# Side-chain swaps in an antibody Fv against TonB

The target was the energy transducer TonB from Desulfovibrio sp.

Target sequence: MEAPDTTVGGGGLNDVYMGQVMLAVRPNWSFTSATRLNLVCVVRVKVNLQGEVEKVDVTQSSGNAQYDSSAANAIWRTSRAGAFPPPPSEQYTELDLVFTLNELMGR

Starting Fv (H: heavy chain, L: light chain, each numbered sequentially; target residues have no prefix): VH: QVQLVQSGAEVKKPGSSVKVSCKASGGTFSKYGISWVRQAPGQGLEWMGGISPKLGLTNYAQKFQGRVTITADESTSTAYMELSSLRSEDTAVYYCARLRRITFYDAMAVWGQGTTVTVSS VL: QSVLTQPPSVSEAPRQRVTISCSGSSSNIGNSEVNWYQQLPGKAPKLLIYYDDRRASGVSDRFSGSKSGTSASLAISGLQSEDEADYYCAALDHSLNAAVFGGGTQLTVL

A model of the two together, with the target as the first chain:
């Protein structure tokens, strides 16, 4: 069995739904830091077909706990606001969201 | 079907290095995580580290930090694992595995055939 | 000493059912998905179960996975001689920031 590419972020997204997810989550993300490091974490999200987030798990830590928490919190805020896009099918109910600091800061 | 084909067996002296290759045939390589797992004779599986080629991320098990380097070449669909400062305890079969997704912490869905590395003087 | 604890061996008669346990902690099984692998003698491992209880493609429905708290279990029903193998559980460990395996369980079908 081969799972579809359900990765959001990280510079290689070609899927309409994955693009909608990042557009919905990005405004709810915030992180204050003087670091010059390009922190990267990957967060696994389980979401039901109604767009309700059920689980958020940081599967690849950036090495910075505050950064990792900022990513997880952005996803939860998006869900609580009712803004997380409903998945188009069961294959999109398990997502990997990539939070790349330089990309998110526009640098 | 995607298959992972690894380089052949190697016999190495203590203190040297080994570089094992893992070539994906069929399908896209870079959007999946790749992990390296070894198995000493008569022993269990041991995760060494992994790479997310598209993200440019690597991580190594603490035991191997400083001795292992995992890289990938998207143009040839090949991942590499180099282990330096070899000891007799590094005698093992080394496997590469392609994960279900972009991270290197997911289920290892496709495995290479294994590469036997023997370290002896 | 593996981070995840499995019994070293189990055995059971043909056509019967066996379970293989995998015990961990909140840093691994309690907060991440459990995967199970079968390794036939002389062969590379093969994915059986992922995401706690989902069967990989082509895997018989005689294999099932479950998880409760910090422990996971692999069940094999209708045992056949072809099931004789080593079985490994695996999970992400958040404290180690690494994948971890159980020590493996050798299944014998008597």
């Amino acid at each position: 069995m081969e799972a579809p590419d359900t990765t959001v972020g990280g510079g290689g997204l070609n899927d309409v739904y994955m693009g909608q997810v990042m557009l919905a989550v990005r405004p709810n993300w915030s992180f204050t830091s003087a670091t010059r490091l390009n922190l990267v974490c990957v967060v696994r999200v389980k979401v039901n077909l109604q767009g309700e987030v059920e689980k958020v798990d940081v599967t690849q830590s950036s090495g910075n706990a505050q950064y990792d928490s900022s990513a997880a919190n952005a996803i939860w805020r998006t869900s609580r606001a009712g803004a997380f896009p409903p998945p188009p099918s069961e294959q999109y109910t398990e997502l990997d969201l990539v939070f790349t600091l330089n990309e998110l800061m526009g640098r | 079907q995607v298959q992972l084909v690894q380089s052949g067996a190697e016999v190495k002296k203590p203190g040297s290095s080994v570089k094992v290759s893992c070539k994906a045939s069929g399908g896209t390589f870079s959007k999946y995580g790749i992990s390296w797992v070894r198995q000493a004779p008569g022993q269990g599986l041991e995760w060494m580290g992994g790479i997310s080629p598209k993200l440019g991320l690597t991580n190594y098990a603490q035991k191997f930090q400083g001795r292992v380097t995992i890289t990938a070449d998207e143009s040839t669909s090949t991942a590499y694992m180099e282990l330096s400062s070899l000891r007799s305890e590094d005698t093992a079969v080394y496997y590469c595995a392609r994960l279900r997704r972009i991270t290197f912490y997911d289920a290892m869905a496709v495995w290479g055939q294994g590469t036997t590395v023997t370290v002896s003087s | 000493q593996s981070v995840l604890t499995q019994p070293p061996s189990v055995s059971e008669a043909p056509r019967q059912r066996v379970t293989i346990s995998c015990s961990g902690s909140s840093s691994n099984i309690g907060n991440s998905e459990v995967n199970w692998y079968q390794q036939l003698p002389g062969k590379a491992p093969k994915l059986l179960i992922y995401y706690d209880d989902r069967r990989a493609s082509g895997v018989s429905d005689r294999f099932s996975g479950s998880k409760s708290g910090t422990s996971a279990s692999l069940a094999i029903s209708g045992l056949q001689s072809e099931d004789e193998a080593d079985y490994y559980c695996a999970a992400l460990d958040h404290s180690l920031n690494a994948a971890v395996f159980g020590g493996g369980t050798q299944l014998t079908v008597l």

All structures and binding changes described here came from computational prediction, and none was measured in the lab.

## The heavy-chain loops facing G12, E94 and Q60

The H:K54V mutant was predicted to bind more weakly than the parent sequence, here the starting Fv. H:K54, in CDR-H2, had only grazed the target's glycine-rich loop at G10 and G12, yet with valine the Fv could not be placed reliably on the target. Such light contact did not explain the loss, though a β-branched hydrophobic residue may suit this position less than a flexible, charged one.

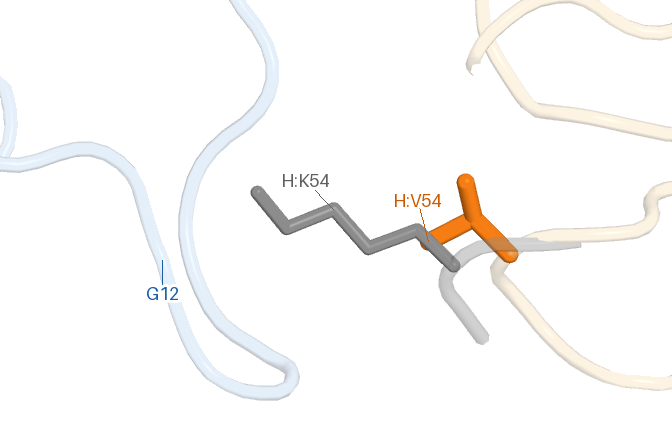
H:K54V near target G12, with the old side chain in gray, the new one in orange and the target in blue. Throughout, dashed lines are the polar contacts of just the one model drawn; a bond that most other predictions lack is treated as absent in the text.

H:R100K gave a poorer predicted binder. The CDR-H3 arginine had formed a salt bridge with E94 while lying near the like-charged R44, and the lysine version had no dependable binding mode. Since the charge was unchanged, arginine's longer reach or its broad, hydrogen-bonding guanidinium group may have been what mattered.

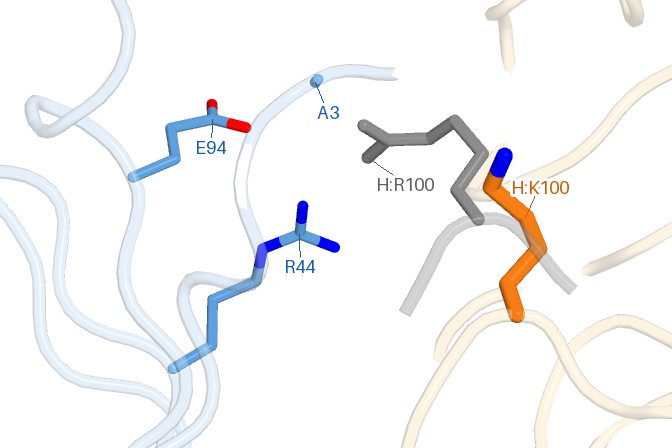
H:R100K with target A3, R44 and E94.

With H:F104T, also in CDR-H3, the Fv was expected to be a much stronger binder. Phenylalanine had rested against Q60 and hydrogen-bonded to it through the backbone. Threonine kept both interactions and added a side-chain hydrogen bond, so its hydroxyl probably suited the polar glutamine better than a bulky ring did.

Nearby, H:L57 came into contact with Q60 and H:T103 with T59, while H:S52 lost its hydrogen bond to Q60. An unfavorable approach between L:E33 and D57 also disappeared. This mutant became the parent sequence.

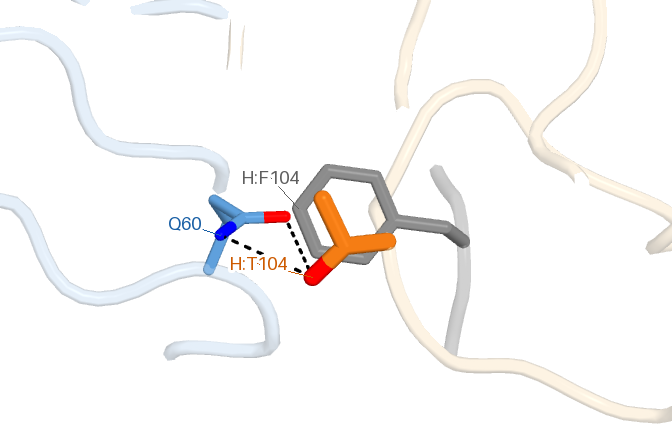
H:F104T beside target Q60.

Trimming that residue with H:T104S produced a far poorer predicted binder. Serine preserved the hydrogen bonding to Q60 but no longer nestled against it, and the contacts of H:T103 with T59 and H:K31 with D5 were lost. A hydroxyl alone was evidently not enough. Threonine's methyl group probably supplied a close fit and helped shape the loop, so threonine stayed.

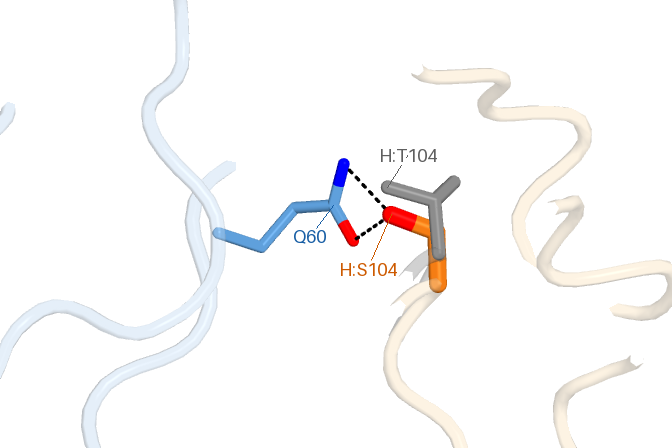
H:T104S beside target Q60.

## Around T7 and R44

A mutant combining H:I102L, L:E33M and L:R54K was predicted to bind much more weakly, and its position on the target was uncertain. In the parent sequence, H:I102 had leaned on T7, and L:E33 in CDR-L1 had formed a salt bridge with R44. L:R54 in CDR-L2 had lain against E94 and paired with its charge, close to the positive K46. Removing the acid opposite R44 was a plausible cause, but the three swaps could not be separated in this result.

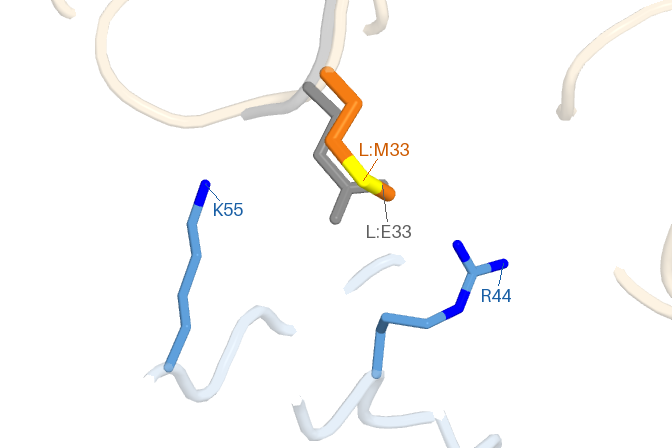
L:E33M, one of the three swaps, with target R44 and K55.

On its own, H:I102L was expected to be a weaker binder. Leucine met V98 where isoleucine had met T7, and the Fv shifted on the target. H:D106 lost its salt bridge to R44, H:R101 lost its hydrogen bond to the E94 backbone, and L:R54 moved near the like-charged R44. Moving a branch point by one carbon apparently disturbed the seating of CDR-H3, which may also have contributed to the triple mutant's result.

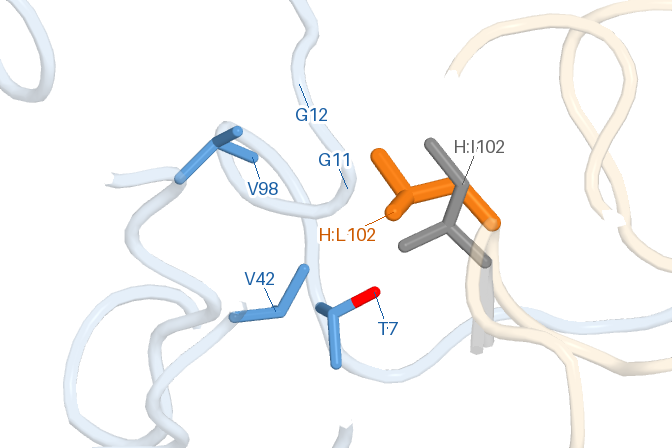
H:I102L among target T7, G11, G12, V42 and V98.

The H:D106N mutant was a poorer predicted binder. The CDR-H3 aspartate had formed a salt bridge with R44, whereas the similarly sized but neutral asparagine only brushed it. L:R54 again approached R44, and L:H94 lost its hydrogen bond to D57. The negative charge probably helped offset R44 in a region crowded with the binder's own arginines. The parent sequence still carried H:F104T alone.

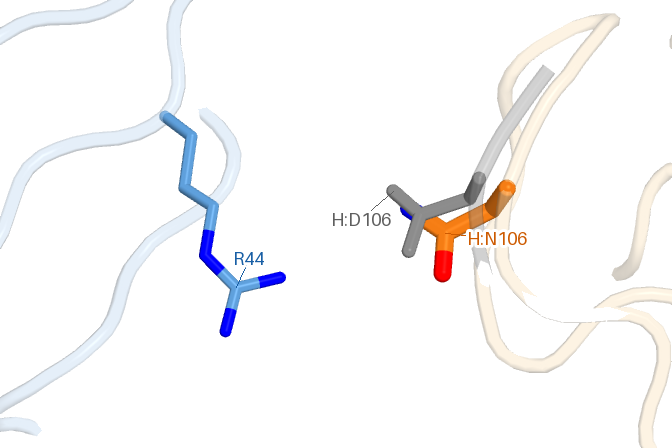
H:D106N opposite target R44.

## The strand faces at V40 and D57

Together, H:K54M, H:L57I and H:R100G gave a mutant predicted to bind far more weakly, with no trustworthy placement. In the parent sequence, H:K54 had no consistent partner on the target, H:L57 in CDR-H2 lay across V40 and Q60, and H:R100 now only skimmed E2. These contacts did little to explain so large a drop. Other swaps at H:K54 and H:R100 had already been unfavorable, and glycine could have loosened CDR-H3, but no single swap could be blamed.

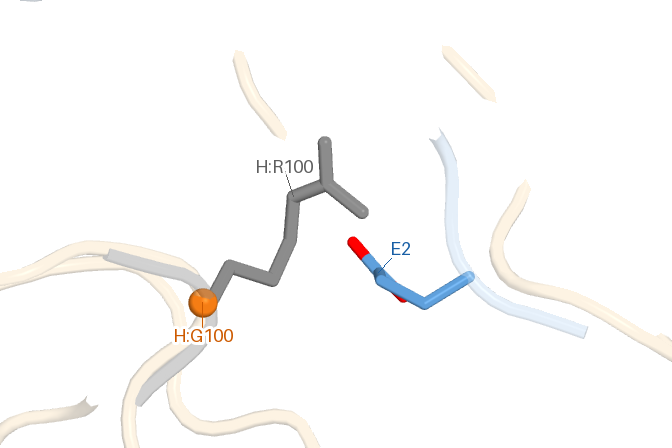
H:R100G near target E2, with the mutant laid onto the parent sequence's pose.

L:H94I, in CDR-L3, was expected to be a much weaker binder. Histidine had hydrogen-bonded to D57, and with isoleucine no convincing complex emerged. A hydrocarbon side chain cannot satisfy a carboxylate, which probably made it a poor neighbor for this aspartate.

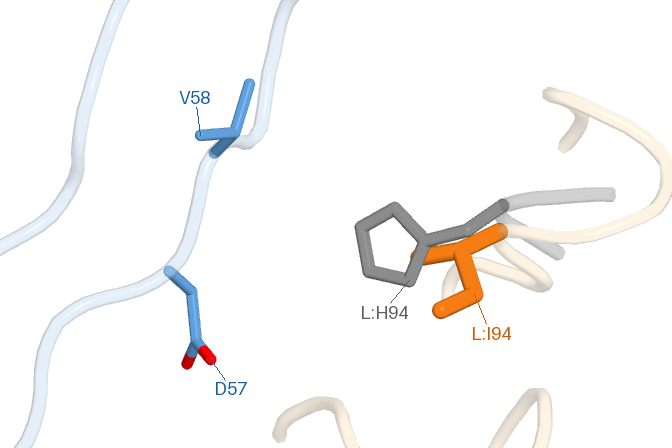
L:H94I with target D57 and V58.

H:L57P made a far poorer predicted binder, again without a well-defined docking position. Leucine had covered V40 and Q60. Proline has less reach, lacks a backbone NH and restricts the chain, so it may have both uncovered that patch and distorted CDR-H2.

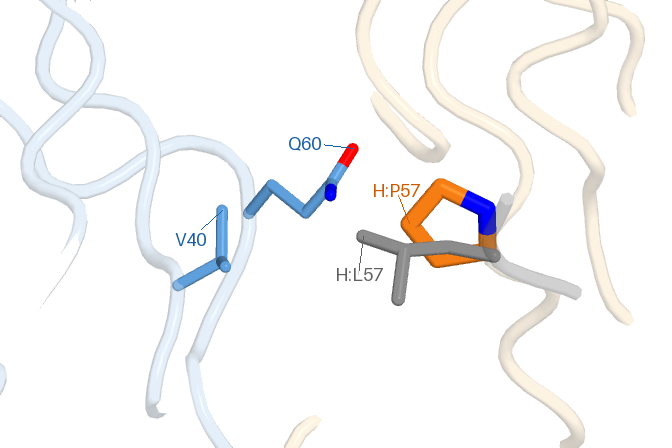
H:L57P with target V40 and Q60.

The H:L57I mutant was predicted to bind about as tightly as the parent sequence, and leucine was kept. Isoleucine lay against V40 and Q60 just as leucine had, suggesting that this patch accepted either shape of a medium-sized aliphatic side chain. It also made this swap an unlikely sole cause of the drop seen when it accompanied H:K54M and H:R100G.

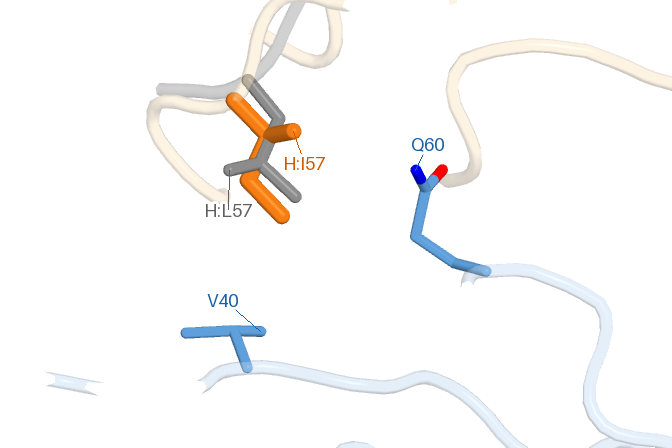
H:L57I with target V40 and Q60.

With L:H94A, the Fv was predicted to bind much more weakly and could not be positioned with any certainty. Alanine, like isoleucine, had no way to replace histidine's hydrogen bond to D57. Similar results from a small and a large nonpolar residue pointed to the missing polar partner more than to crowding.

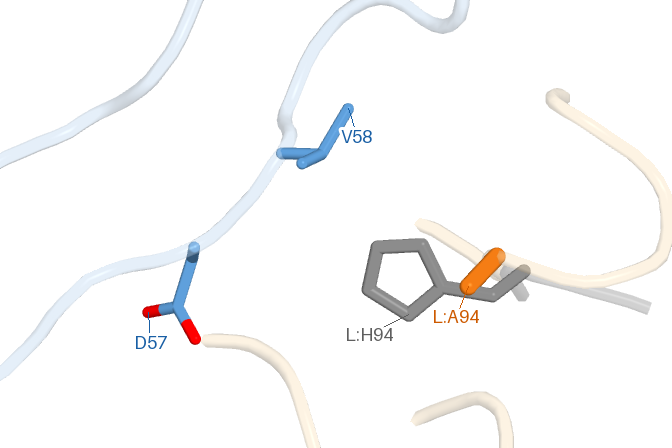
L:H94A with target D57 and V58.

## The acidic sites E94, D57 and D5

L:R54L was expected to be neither a stronger nor a weaker binder, and it was not carried forward. Arginine had lain against E94 and formed a salt bridge with it, while leucine made no lasting contact with the target. The bridge may have been worth little because it also held a positive charge near K46, so that attraction and repulsion were removed together.

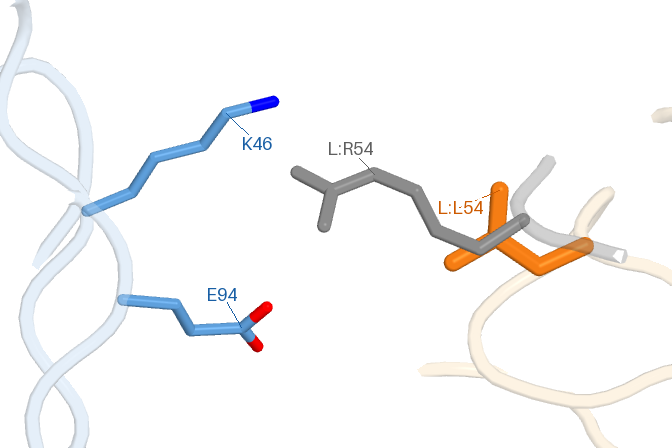
L:R54L with target K46 and E94.

The L:H94K mutant was a better predicted binder and became the parent sequence. Lysine turned histidine's hydrogen bond to D57 into a salt bridge. This fitted the isoleucine and alanine results: the aspartate appeared to need a polar partner and to prefer a fully charged one.

A like-charge approach between L:K67 and K55 also vanished, which may have helped. The gain came despite the loss of L:L92's contact with T59 and of H:R101's hydrogen bond to the E94 backbone.

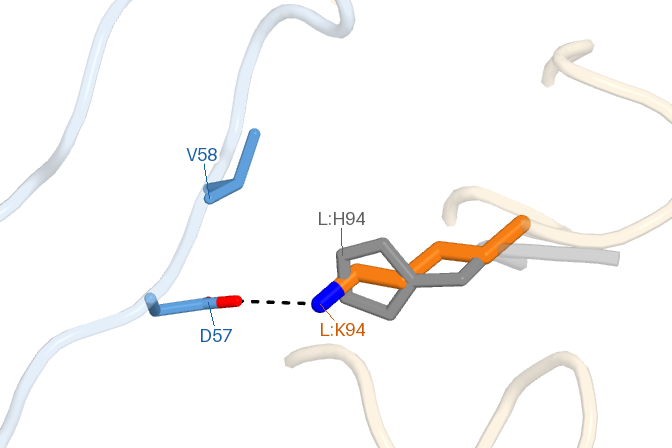
L:H94K with target D57 and V58.

Combining H:K31R, L:R54K and L:A99G gave a mutant predicted to bind more tightly, and all three swaps were kept. In CDR-H1, H:K31 had only glanced off E2 and D5, whereas arginine formed a salt bridge with D5. At L:54, lysine gave up arginine's bridge to E94 and stayed only marginally in touch with it. Neither alanine nor glycine at L:99 engaged the target consistently.

The D5 bridge was a plausible source of the gain, and the leucine mutant had suggested that the E94 bridge was expendable. None of these three swaps was tested alone, however, so the credit belonged to the set.

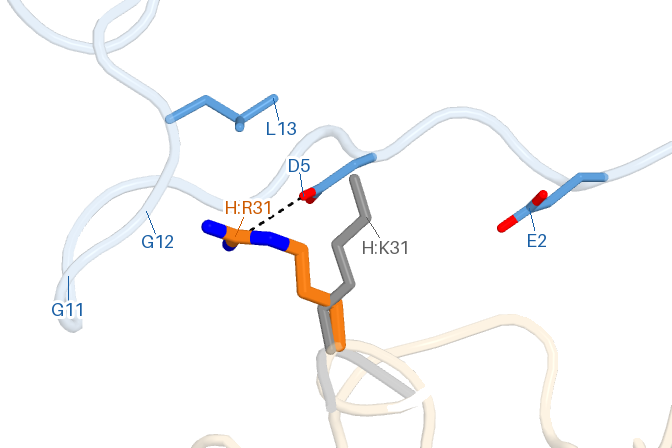
H:K31R, one of the three swaps, with target E2, D5, G11, G12 and L13.

## The interface as a whole

The best design carried H:K31R, H:F104T, L:R54K, L:H94K and L:A99G. It was expected to be a much stronger binder than the starting Fv, and its interface was modelled with confidence.

Final sequence: VH: QVQLVQSGAEVKKPGSSVKVSCKASGGTFSRYGISWVRQAPGQGLEWMGGISPKLGLTNYAQKFQGRVTITADESTSTAYMELSSLRSEDTAVYYCARLRRITTYDAMAVWGQGTTVTVSS VL: QSVLTQPPSVSEAPRQRVTISCSGSSSNIGNSEVNWYQQLPGKAPKLLIYYDDKRASGVSDRFSGSKSGTSASLAISGLQSEDEADYYCAALDKSLNAGVFGGGTQLTVL

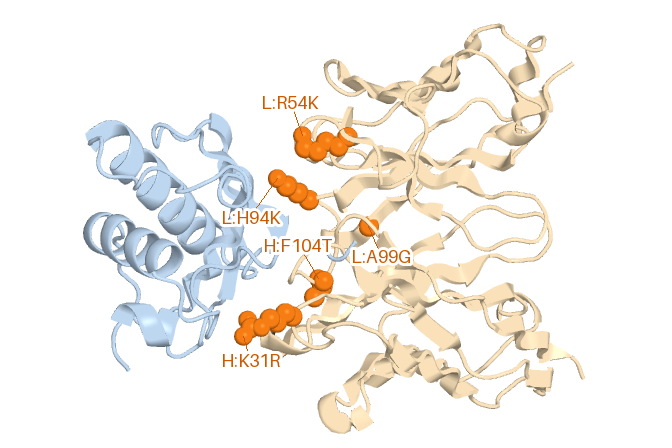
The whole final complex, with the target in pale blue, the Fv in pale orange and the side chains that differ from the start as orange spheres.

The predictions favored a close fit along the target's strands, centered on Q60. Threonine at H:104 offered both hydrogen bonding and snug contact there, and it far outperformed phenylalanine and serine. Beside it, H:T103 covered V42, T59 and Q60, and H:L55 covered V98. The patch formed by V40 and Q60 accepted leucine or isoleucine at H:57.

Around this core, the predictions favored complementary charges, most clearly lysine at L:94 opposite D57. In the final model, H:R31 paired with D5, H:R98 and H:Y32 held E2, and H:R101 bridged E94 and D96 while hydrogen-bonding to T6. On the basic side, L:E33 paired with R44 and K55, and L:Y51 lay against R44. The salt bridge from L:54 to E94 appeared dispensable.

The predictions argued against nonpolar residues at L:94, proline at H:57 and neutralizing H:D106. They also favored leaving H:K54, H:R100 and H:I102 alone, even though these were not among the main contacts of the final model. At H:100 and H:102, even a conservative swap weakened predicted binding.